How do you grip a patch of protein that mixes an indole, a methionine and a phenol with charged and polar groups? The greasy parts need cover from water, while the polar parts need either partners or continued access to solvent. That is the problem this site on a Streptomyces thioesterase poses for a 73-residue minibinder. All the structures and binding outcomes here are computed predictions, not measurements.

Target sequence: MTFFTFECPIRWSDMDANGHVNNAVYARYLEETRVNMFADLVPSDPQERLRQNFVVSEQTMKFLQPLVYRTEPVAIVARVTGMKAVSFSLECEIQDDQATYLKASTLMAAYDSTQGRVRRLTAAERDSLSRFTECRDSLAA

Starting binder: SRAEARARVLLERLRAAIEAGDAEAFSRTLGQSLQAYFAIEDEEAKERFSREVDELVLEILRRHGIRPRLVLN

Co-folded model of the target and the binder:
């Protein structure tokens, strides 16, 4: 199994007044992880990007330990945990050698923005996402 | 504004800590800077202050190898 890992910078201004990463900021860290994870799937044609889009359908976050500012990045480890005809699921952890700070589950829907509709994953998308999964049972769906 | 005047003073203190290579002074001033940041009402001034502080963090790391922490009192 191969995890995707993103070394996520922590900005000084990401802190709340108590000196911990603002809970809403974690959603941005997860988004940055997905942007980097899916970079190979972004079409060069801007109109094709709209047809081959992804949207977040559901996201849950469990806040385990406060993350405080430091100059070193924090690791975000992601894997694909399920893949269906029109969707896939991600599990993410934000961590370093000291702690796990956050666990998240995200359901992504394949989406055609030009038509405002959910669409099927393409074969290329399925192949690319399979690098981060051992999901044999999702092929039946 | 009063918060923006304080932010300018704090930038001067961060620069002085860089010149002295003083990790503790920088870290304490960084904590004070976070509170000043929240007090700035003008969004453009707020973002400008944030960027200026970020540049100074990179500068003390580059010049002295210092990795500051956020110290709140």
């Amino acid at each position: 199994m191969t995890f995707f890992t993103f070394e996520c910078p922590i900005r000084w201004s990401d802190m709340d007044a108590n000196g911990h990463v603002n809970n809403a900021v974690y959603a941005r860290y997860l988004e940055e992880t997905r942007v980097n994870m899916f970079a190979d799937l972004v079409p060069s044609d801007p109109q094709e990007r709209l047809r081959q889009n992804f949207v977040v359908s559901e996201q849950t976050m469990k806040f385990l330990q406060p993350l405080v500012y430091r100059t070193e990045p924090v690791a975000i480890v992601a894997r694909v945990t399920g893949m269906k005809a029109v969707s896939f699921s991600l599990e993410c952890e934000i961590q370093d050698d000291q702690a796990t700070y956050l666990k998240a589950s995200t359901l992504m829907a394949a989406y055609d923005s030009t038509q405002g509709r959910v669409r099927r994953l393409t074969a290329a998308e399925r192949d690319s996402l399979s690098r981060f999964t051992e999901c044999r049972d999702s092929l039946a769906a | 504004s009063r918060a923006e005047a304080r932010a300018r003073v704090l930038l001067e203190r961060l620069r002085a800590a860089i010149e002295a290579g003083d990790a503790e002074a920088f870290s304490r001033t960084l904590g004070q800077s976070l509170q000043a940041y929240f007090a700035i009402e003008d969004e453009e001034a707020k973002e400008r202050f944030s960027r200026e502080v970020d540049e100074l963090v990179l500068e003390i790391l580059r010049r002295h190898g210092i990795r500051p922490r956020l110290v709140l009192n």

On the target, Trp12 and Ser13 lie in a helix, while Arg11, Met15 to Gly19, Tyr69, Thr71 and Glu72 lie in loops. The binder meets them with its second and third helices and its C-terminal loop. Each mutant is built on and compared with the best design so far, which I call the incumbent.

The model suggests that changing phenylalanine 38 to valine, in the binder's second helix, leaves affinity higher than before. The phenyl ring rests against the target's Asp16 and Ala17, whereas valine makes no lasting contact. Losing a contact can help if it is a poor one, and a bulky ring may sit awkwardly beside a carboxylate. This mutant becomes the incumbent.

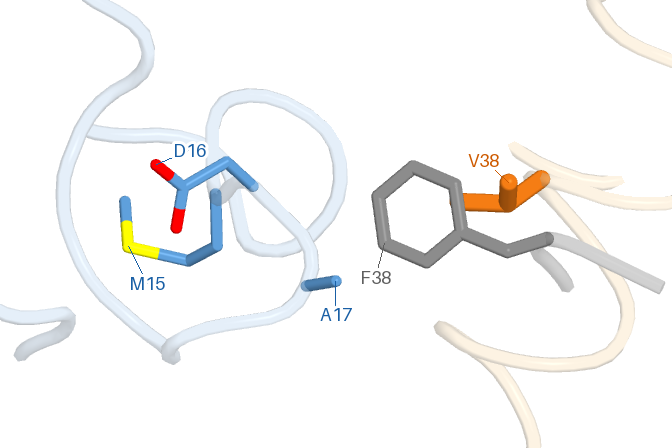
Phenylalanine 38 to valine near target Met15, Asp16 and Ala17, with the old side chain gray, the new one orange and target residues blue, as in all close-ups. In every panel, a dashed line is a polar contact in that particular model; the text goes by what most predictions agree on, which may be fewer bonds.

Changing leucine 30 to phenylalanine, also in the second helix, appears severely detrimental to predicted binding. Leucine nestles against the target's Trp12 and Tyr69, but with phenylalanine the model cannot place the binder reliably. Aromatic neighbors do not guarantee a home for another ring, and this one probably has the wrong size or shape. Leu30 stays.

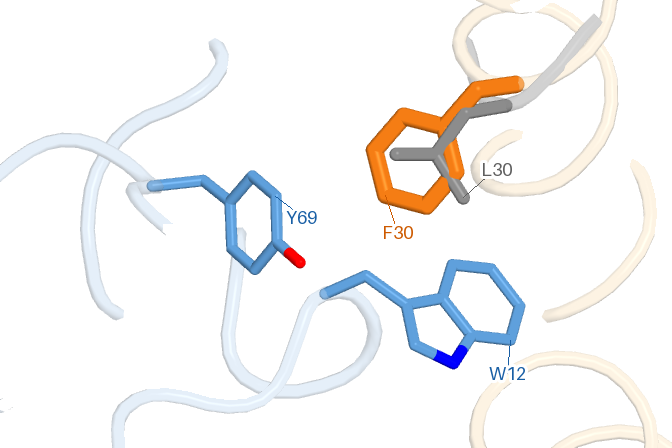
Leucine 30 to phenylalanine, overlaid on the earlier design's pose, with target Trp12 and Tyr69.

Switching arginine 67 to asparagine, in the binder's C-terminal loop, likely disfavors complex formation by a wide margin. Arginine hydrogen-bonds to the target's Thr71 and lies along Glu72, forming a salt bridge with it. Short, neutral asparagine keeps only the Thr71 bond. Elsewhere, binder Glu47 and Ser50 pick up polar contacts with target Arg11, but these apparently cannot make up for losing Glu72. Arg67 is retained.

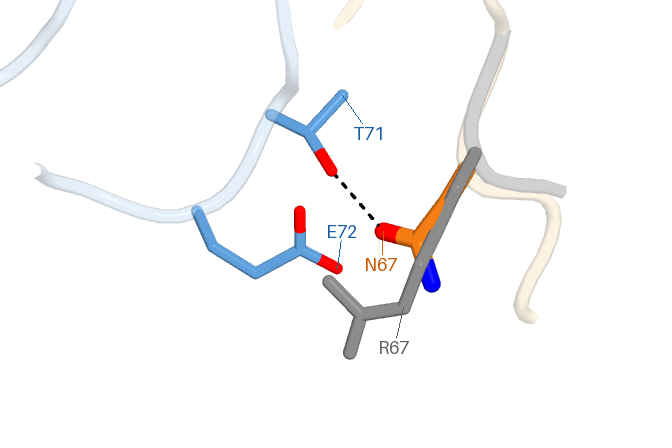
Arginine 67 to asparagine, with target Thr71 and Glu72.

When valine 53 goes to leucine, in the third helix, predicted affinity drops sharply. Valine sits directly against the target's Trp12, and the leucine mutant has no dependable binding geometry. Leucine is just as nonpolar but reaches farther from the backbone, so I suspect it crowds the indole. The incumbent stands.

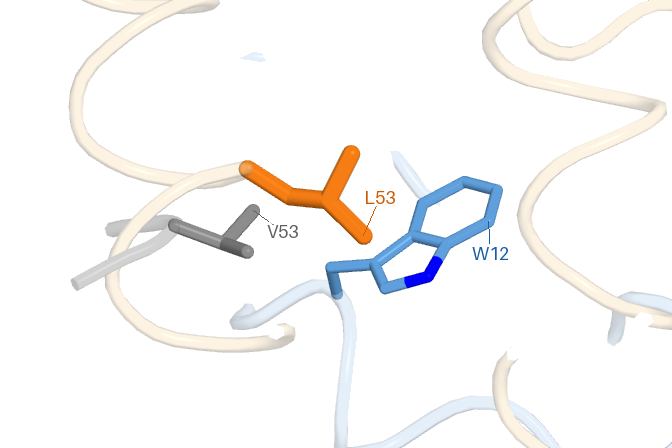
Valine 53 to leucine, with target Trp12.

Changing leucine 34 to phenylalanine, in the second helix, seems to diminish modelled affinity greatly. Leucine touches both Trp12 and Met15 of the target, while the mutant yields no convincing complex. A rigid ring may be unable to fit between those side chains. Leu34 remains.

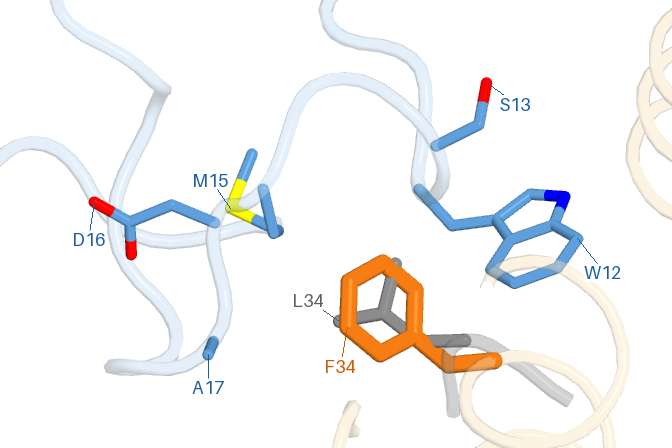
Leucine 34 to phenylalanine, with target Trp12, Ser13, Met15, Asp16 and Ala17.

In the valine 57 to methionine mutant, the binder's predicted hold on the target is much weaker. This third-helix valine only grazes the target's Tyr69 and Thr71, yet with methionine the docking becomes uncertain. Such light contacts do little to explain the loss, though a long, flexible chain may suit the space poorly. The change is dropped.

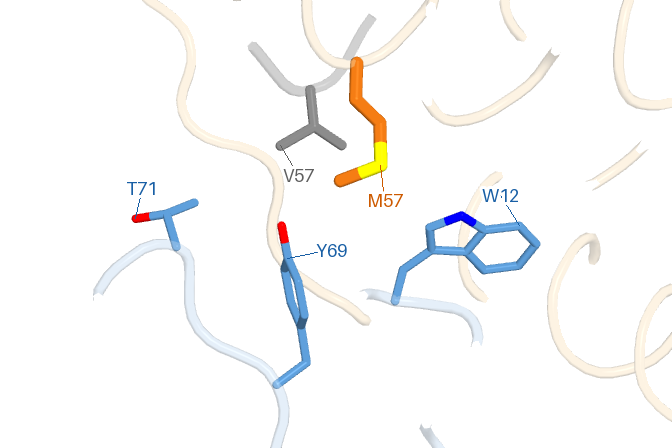
Valine 57 to methionine, with target Trp12, Tyr69 and Thr71.

The model suggests that leucine 30 to tyrosine leaves affinity far lower than before. Leucine's fit against target Trp12 and Tyr69 again gives way to an unreliable placement. Tyrosine adds a hydroxyl that needs a partner, but since phenylalanine also fails, the ring is the likelier culprit. Leucine is kept.

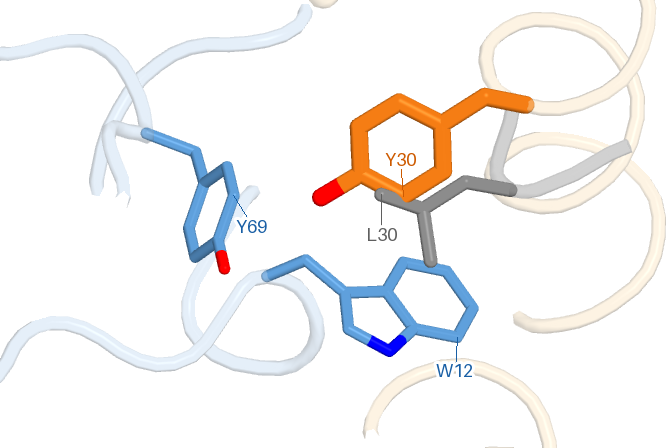
Leucine 30 to tyrosine, with target Trp12 and Tyr69.

Changing valine 53 to isoleucine appears detrimental to predicted binding, though less so than leucine. Isoleucine keeps both valine's beta branch and its contact with the target's Trp12, but the surroundings shift. The binder loses its hydrogen bonds to Trp12 from Asp54 and from Ser50, the latter involving backbone. In exchange, its Leu30 gains a backbone hydrogen bond to Trp12, and its Leu70 meets target Gly19. One extra carbon seems enough to nudge the indole into a poorer arrangement, so Val53 stays.

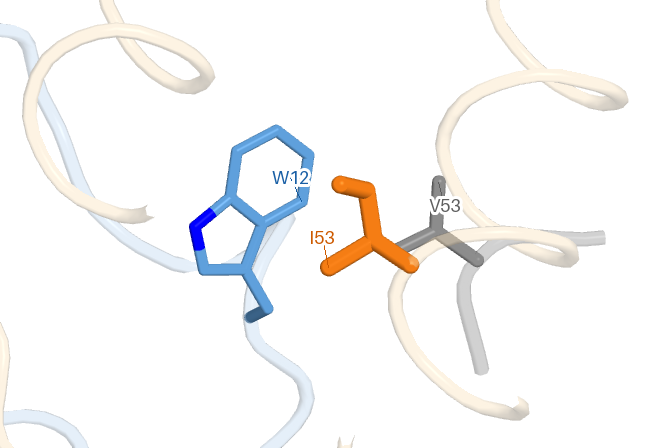
Valine 53 to isoleucine, with target Trp12.

Changing valine 57 to isoleucine likely favors complex formation. Where valine merely brushes the target's Tyr69 and Thr71, isoleucine reaches Trp12. Binder Glu47 also gains a salt bridge, and Ser50 a hydrogen bond, to target Arg11. Those additions appear in the Asn67 mutant too, so they are no guarantee of improvement. My reading is that a compact, branched extension fills a gap beside the indole in a way methionine cannot. The new incumbent carries Val38 and Ile57.

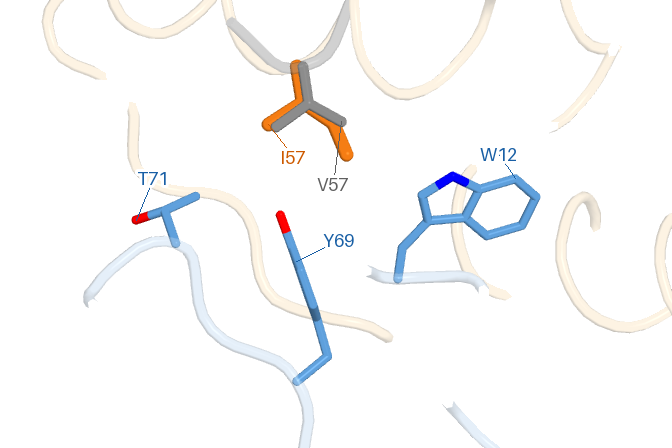
Valine 57 to isoleucine, with target Trp12, Tyr69 and Thr71.

With leucine 30 to phenylalanine repeated on this background, computed affinity falls steeply. Leucine still lies against target Trp12 and Tyr69, and the phenylalanine version still finds no trustworthy pose. Ile57 does not seem to make room for the ring, and the incumbent is unchanged.

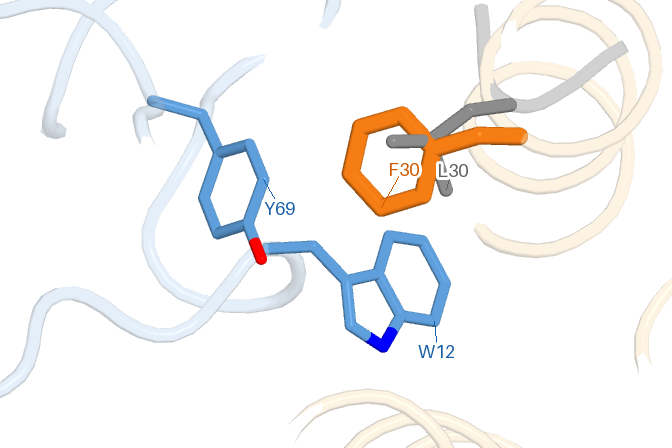
Leucine 30 to phenylalanine on the Ile57 background, with target Trp12 and Tyr69.

Changing aspartate 54 to tryptophan, in the third helix, seems to cut predicted affinity drastically. Aspartate forms a salt bridge with the target's Arg11 and a hydrogen bond with Trp12, while the mutant cannot be docked with confidence. Tryptophan removes the charge and adds considerable bulk, and either could be responsible. Asp54 is kept.

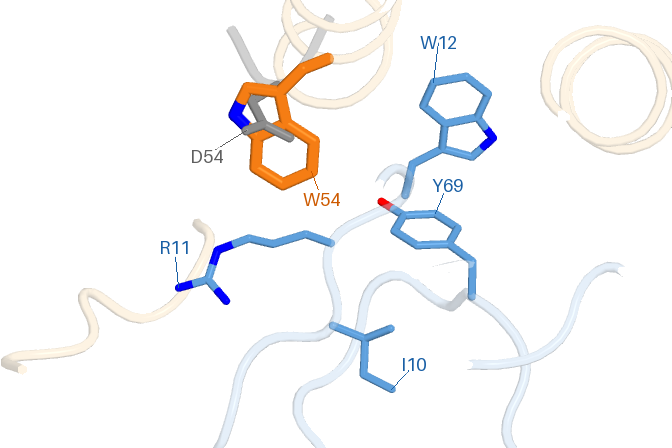
Aspartate 54 to tryptophan, with target Ile10, Arg11, Trp12 and Tyr69.

In the leucine 72 to valine mutant, the modelled hold on the target is essentially unchanged. Leucine, near the end of the binder's terminal loop, leans on target Asn18, whereas the shorter valine only skims Ala17, Asn18 and Gly19. This peripheral contact probably contributes little. With no clear gain, the incumbent keeps Leu72.

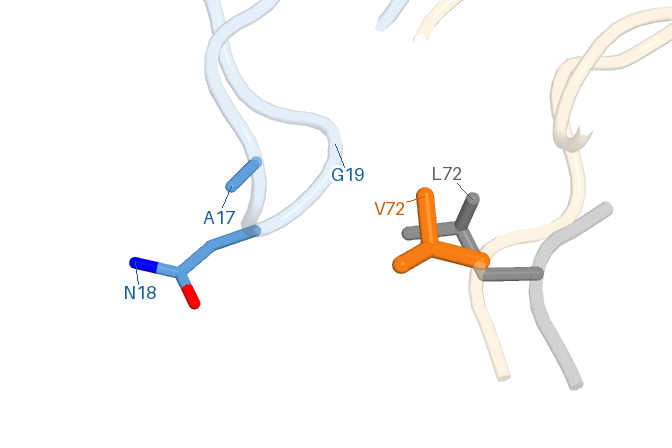
Leucine 72 to valine, with target Ala17, Asn18 and Gly19.

The model suggests that isoleucine 57 to lysine leaves affinity much lower than before. Isoleucine's contact with target Trp12 is replaced by no well-defined binding mode. Lysine is long and unbranched like methionine, and it brings a charge that would be costly to bury. Both results point to a preference for a compact hydrocarbon, and Ile57 stays.

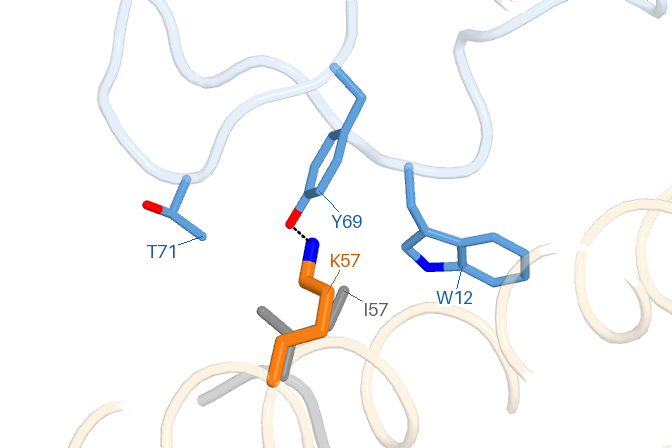
Isoleucine 57 to lysine, with target Trp12, Tyr69 and Thr71.

Changing valine 53 to histidine appears highly detrimental to predicted binding. Valine fits against the target's Trp12, but the histidine mutant's position on the target is unresolved. Imidazole is both larger and more polar, and the leucine and isoleucine results suggest that size alone is a problem here. Valine remains.

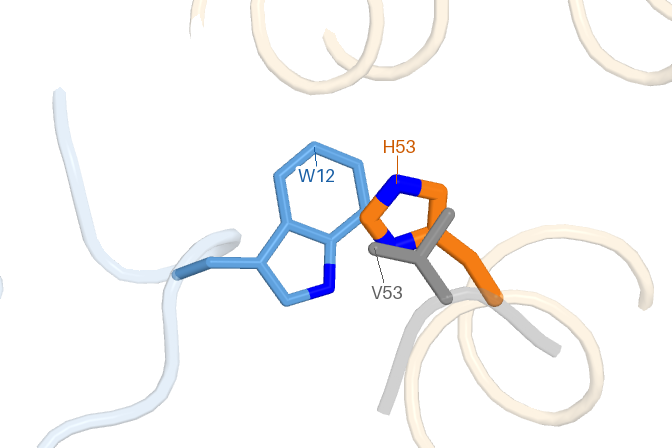
Valine 53 to histidine, overlaid on the earlier design's pose, with target Trp12.

Switching arginine 67 to tyrosine likely disfavors complex formation strongly. Arginine engages both Thr71 and Glu72 of the target, and with tyrosine no credible pose emerges. Tyrosine can donate a hydrogen bond but, like asparagine, cannot form the salt bridge, which suggests that the positive charge matters. Arg67 stays.

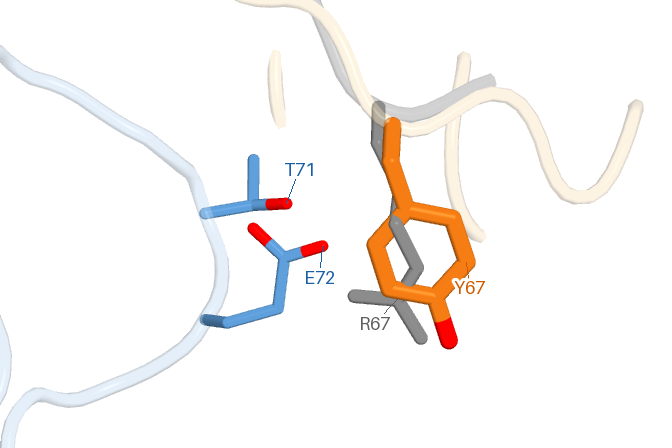
Arginine 67 to tyrosine, with target Thr71 and Glu72.

When leucine 34 goes to glycine, predicted affinity goes down a long way. Leucine covers target Trp12 and Met15, while glycine hardly reaches even Trp12. Binder Ile57 picks up target Tyr69, but Leu30 loses that residue, Leu72 leaves Asn18, and the backbone hydrogen bond between Ser50 and Trp12 disappears. Glycine probably leaves a cavity and may loosen the helix. Since phenylalanine fails too, the position seems to need a medium-sized side chain, and leucine is retained.

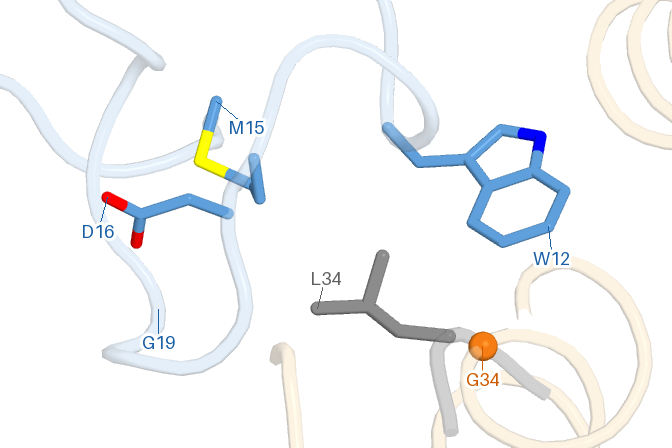
Leucine 34 to glycine, with target Trp12, Met15, Asp16 and Gly19.

Changing valine 38 to leucine seems to enhance affinity in the model. Valine has no persistent partner, whereas leucine reaches the target's Ala17 without the original phenylalanine's contact with Asp16. It plausibly recovers the useful nonpolar contact while sparing the carboxylate, and leucine generally suits helices better than valine. This mutant takes over as incumbent, with Leu38 and Ile57.

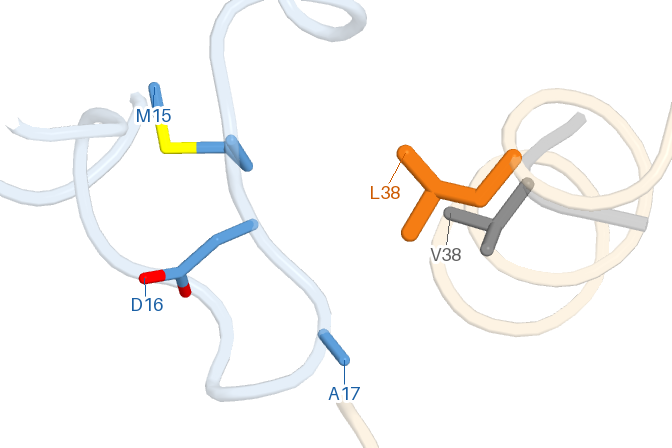
Valine 38 to leucine, with target Met15, Asp16 and Ala17.

In the glutamate 19 to alanine mutant, the predicted hold on the target is about the same. This position is in the binder's first helix, away from the interface, and neither side chain makes steady contact with the target. The change is not carried forward.

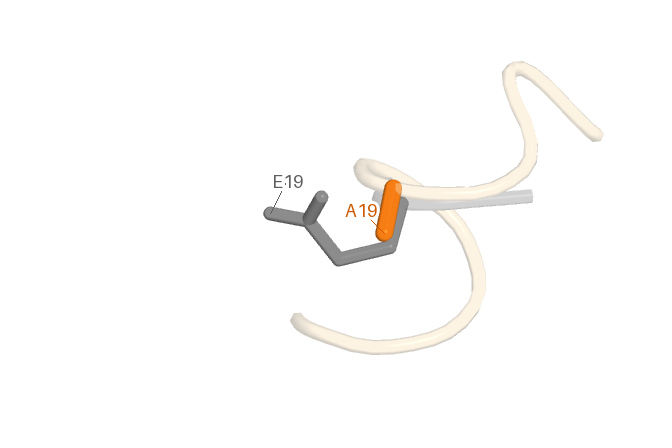
Glutamate 19 to alanine, with no target residue close enough to draw.

The best design overall differs from the start by phenylalanine 38 to leucine and valine 57 to isoleucine. It is predicted to bind far better, and its interface is modelled with confidence.

Final binder: SRAEARARVLLERLRAAIEAGDAEAFSRTLGQSLQAYLAIEDEEAKERFSREVDELILEILRRHGIRPRLVLN

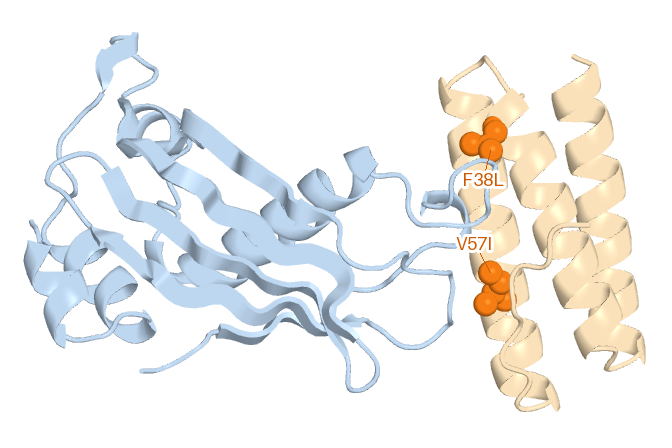
The whole final complex, with the target pale blue, the binder pale orange and the side chains that differ from the start as orange spheres.

What the predictions favor for this target is a closely fitted pocket around its Trp12, lined by binder Leu30, Ser33, Leu34, Tyr37, Phe49, Val53 and Ile57. The preferred side chains are leucine at 30 and 34, small valine at 53 and branched isoleucine at 57. Ser33, Tyr37 and Phe49 are untested, as are Pro68 and Leu70, which lie against target Thr71 and against Met15 and Tyr69, respectively.

Around that pocket, the model favors complementary polar groups: Asp54, joined by Glu47 and Ser50, facing the target's Arg11, and Arg67 facing its Thr71 and Glu72. At binder position 38, a medium aliphatic side chain reaching target Ala17 does best, while positions 19 and 72 tolerate the smaller residues tried. The changes to avoid, on these predictions, are rings at 30 or 34, glycine at 34, anything larger than valine at 53, long unbranched chains at 57, and replacements that give up the salt bridges at 54 or 67.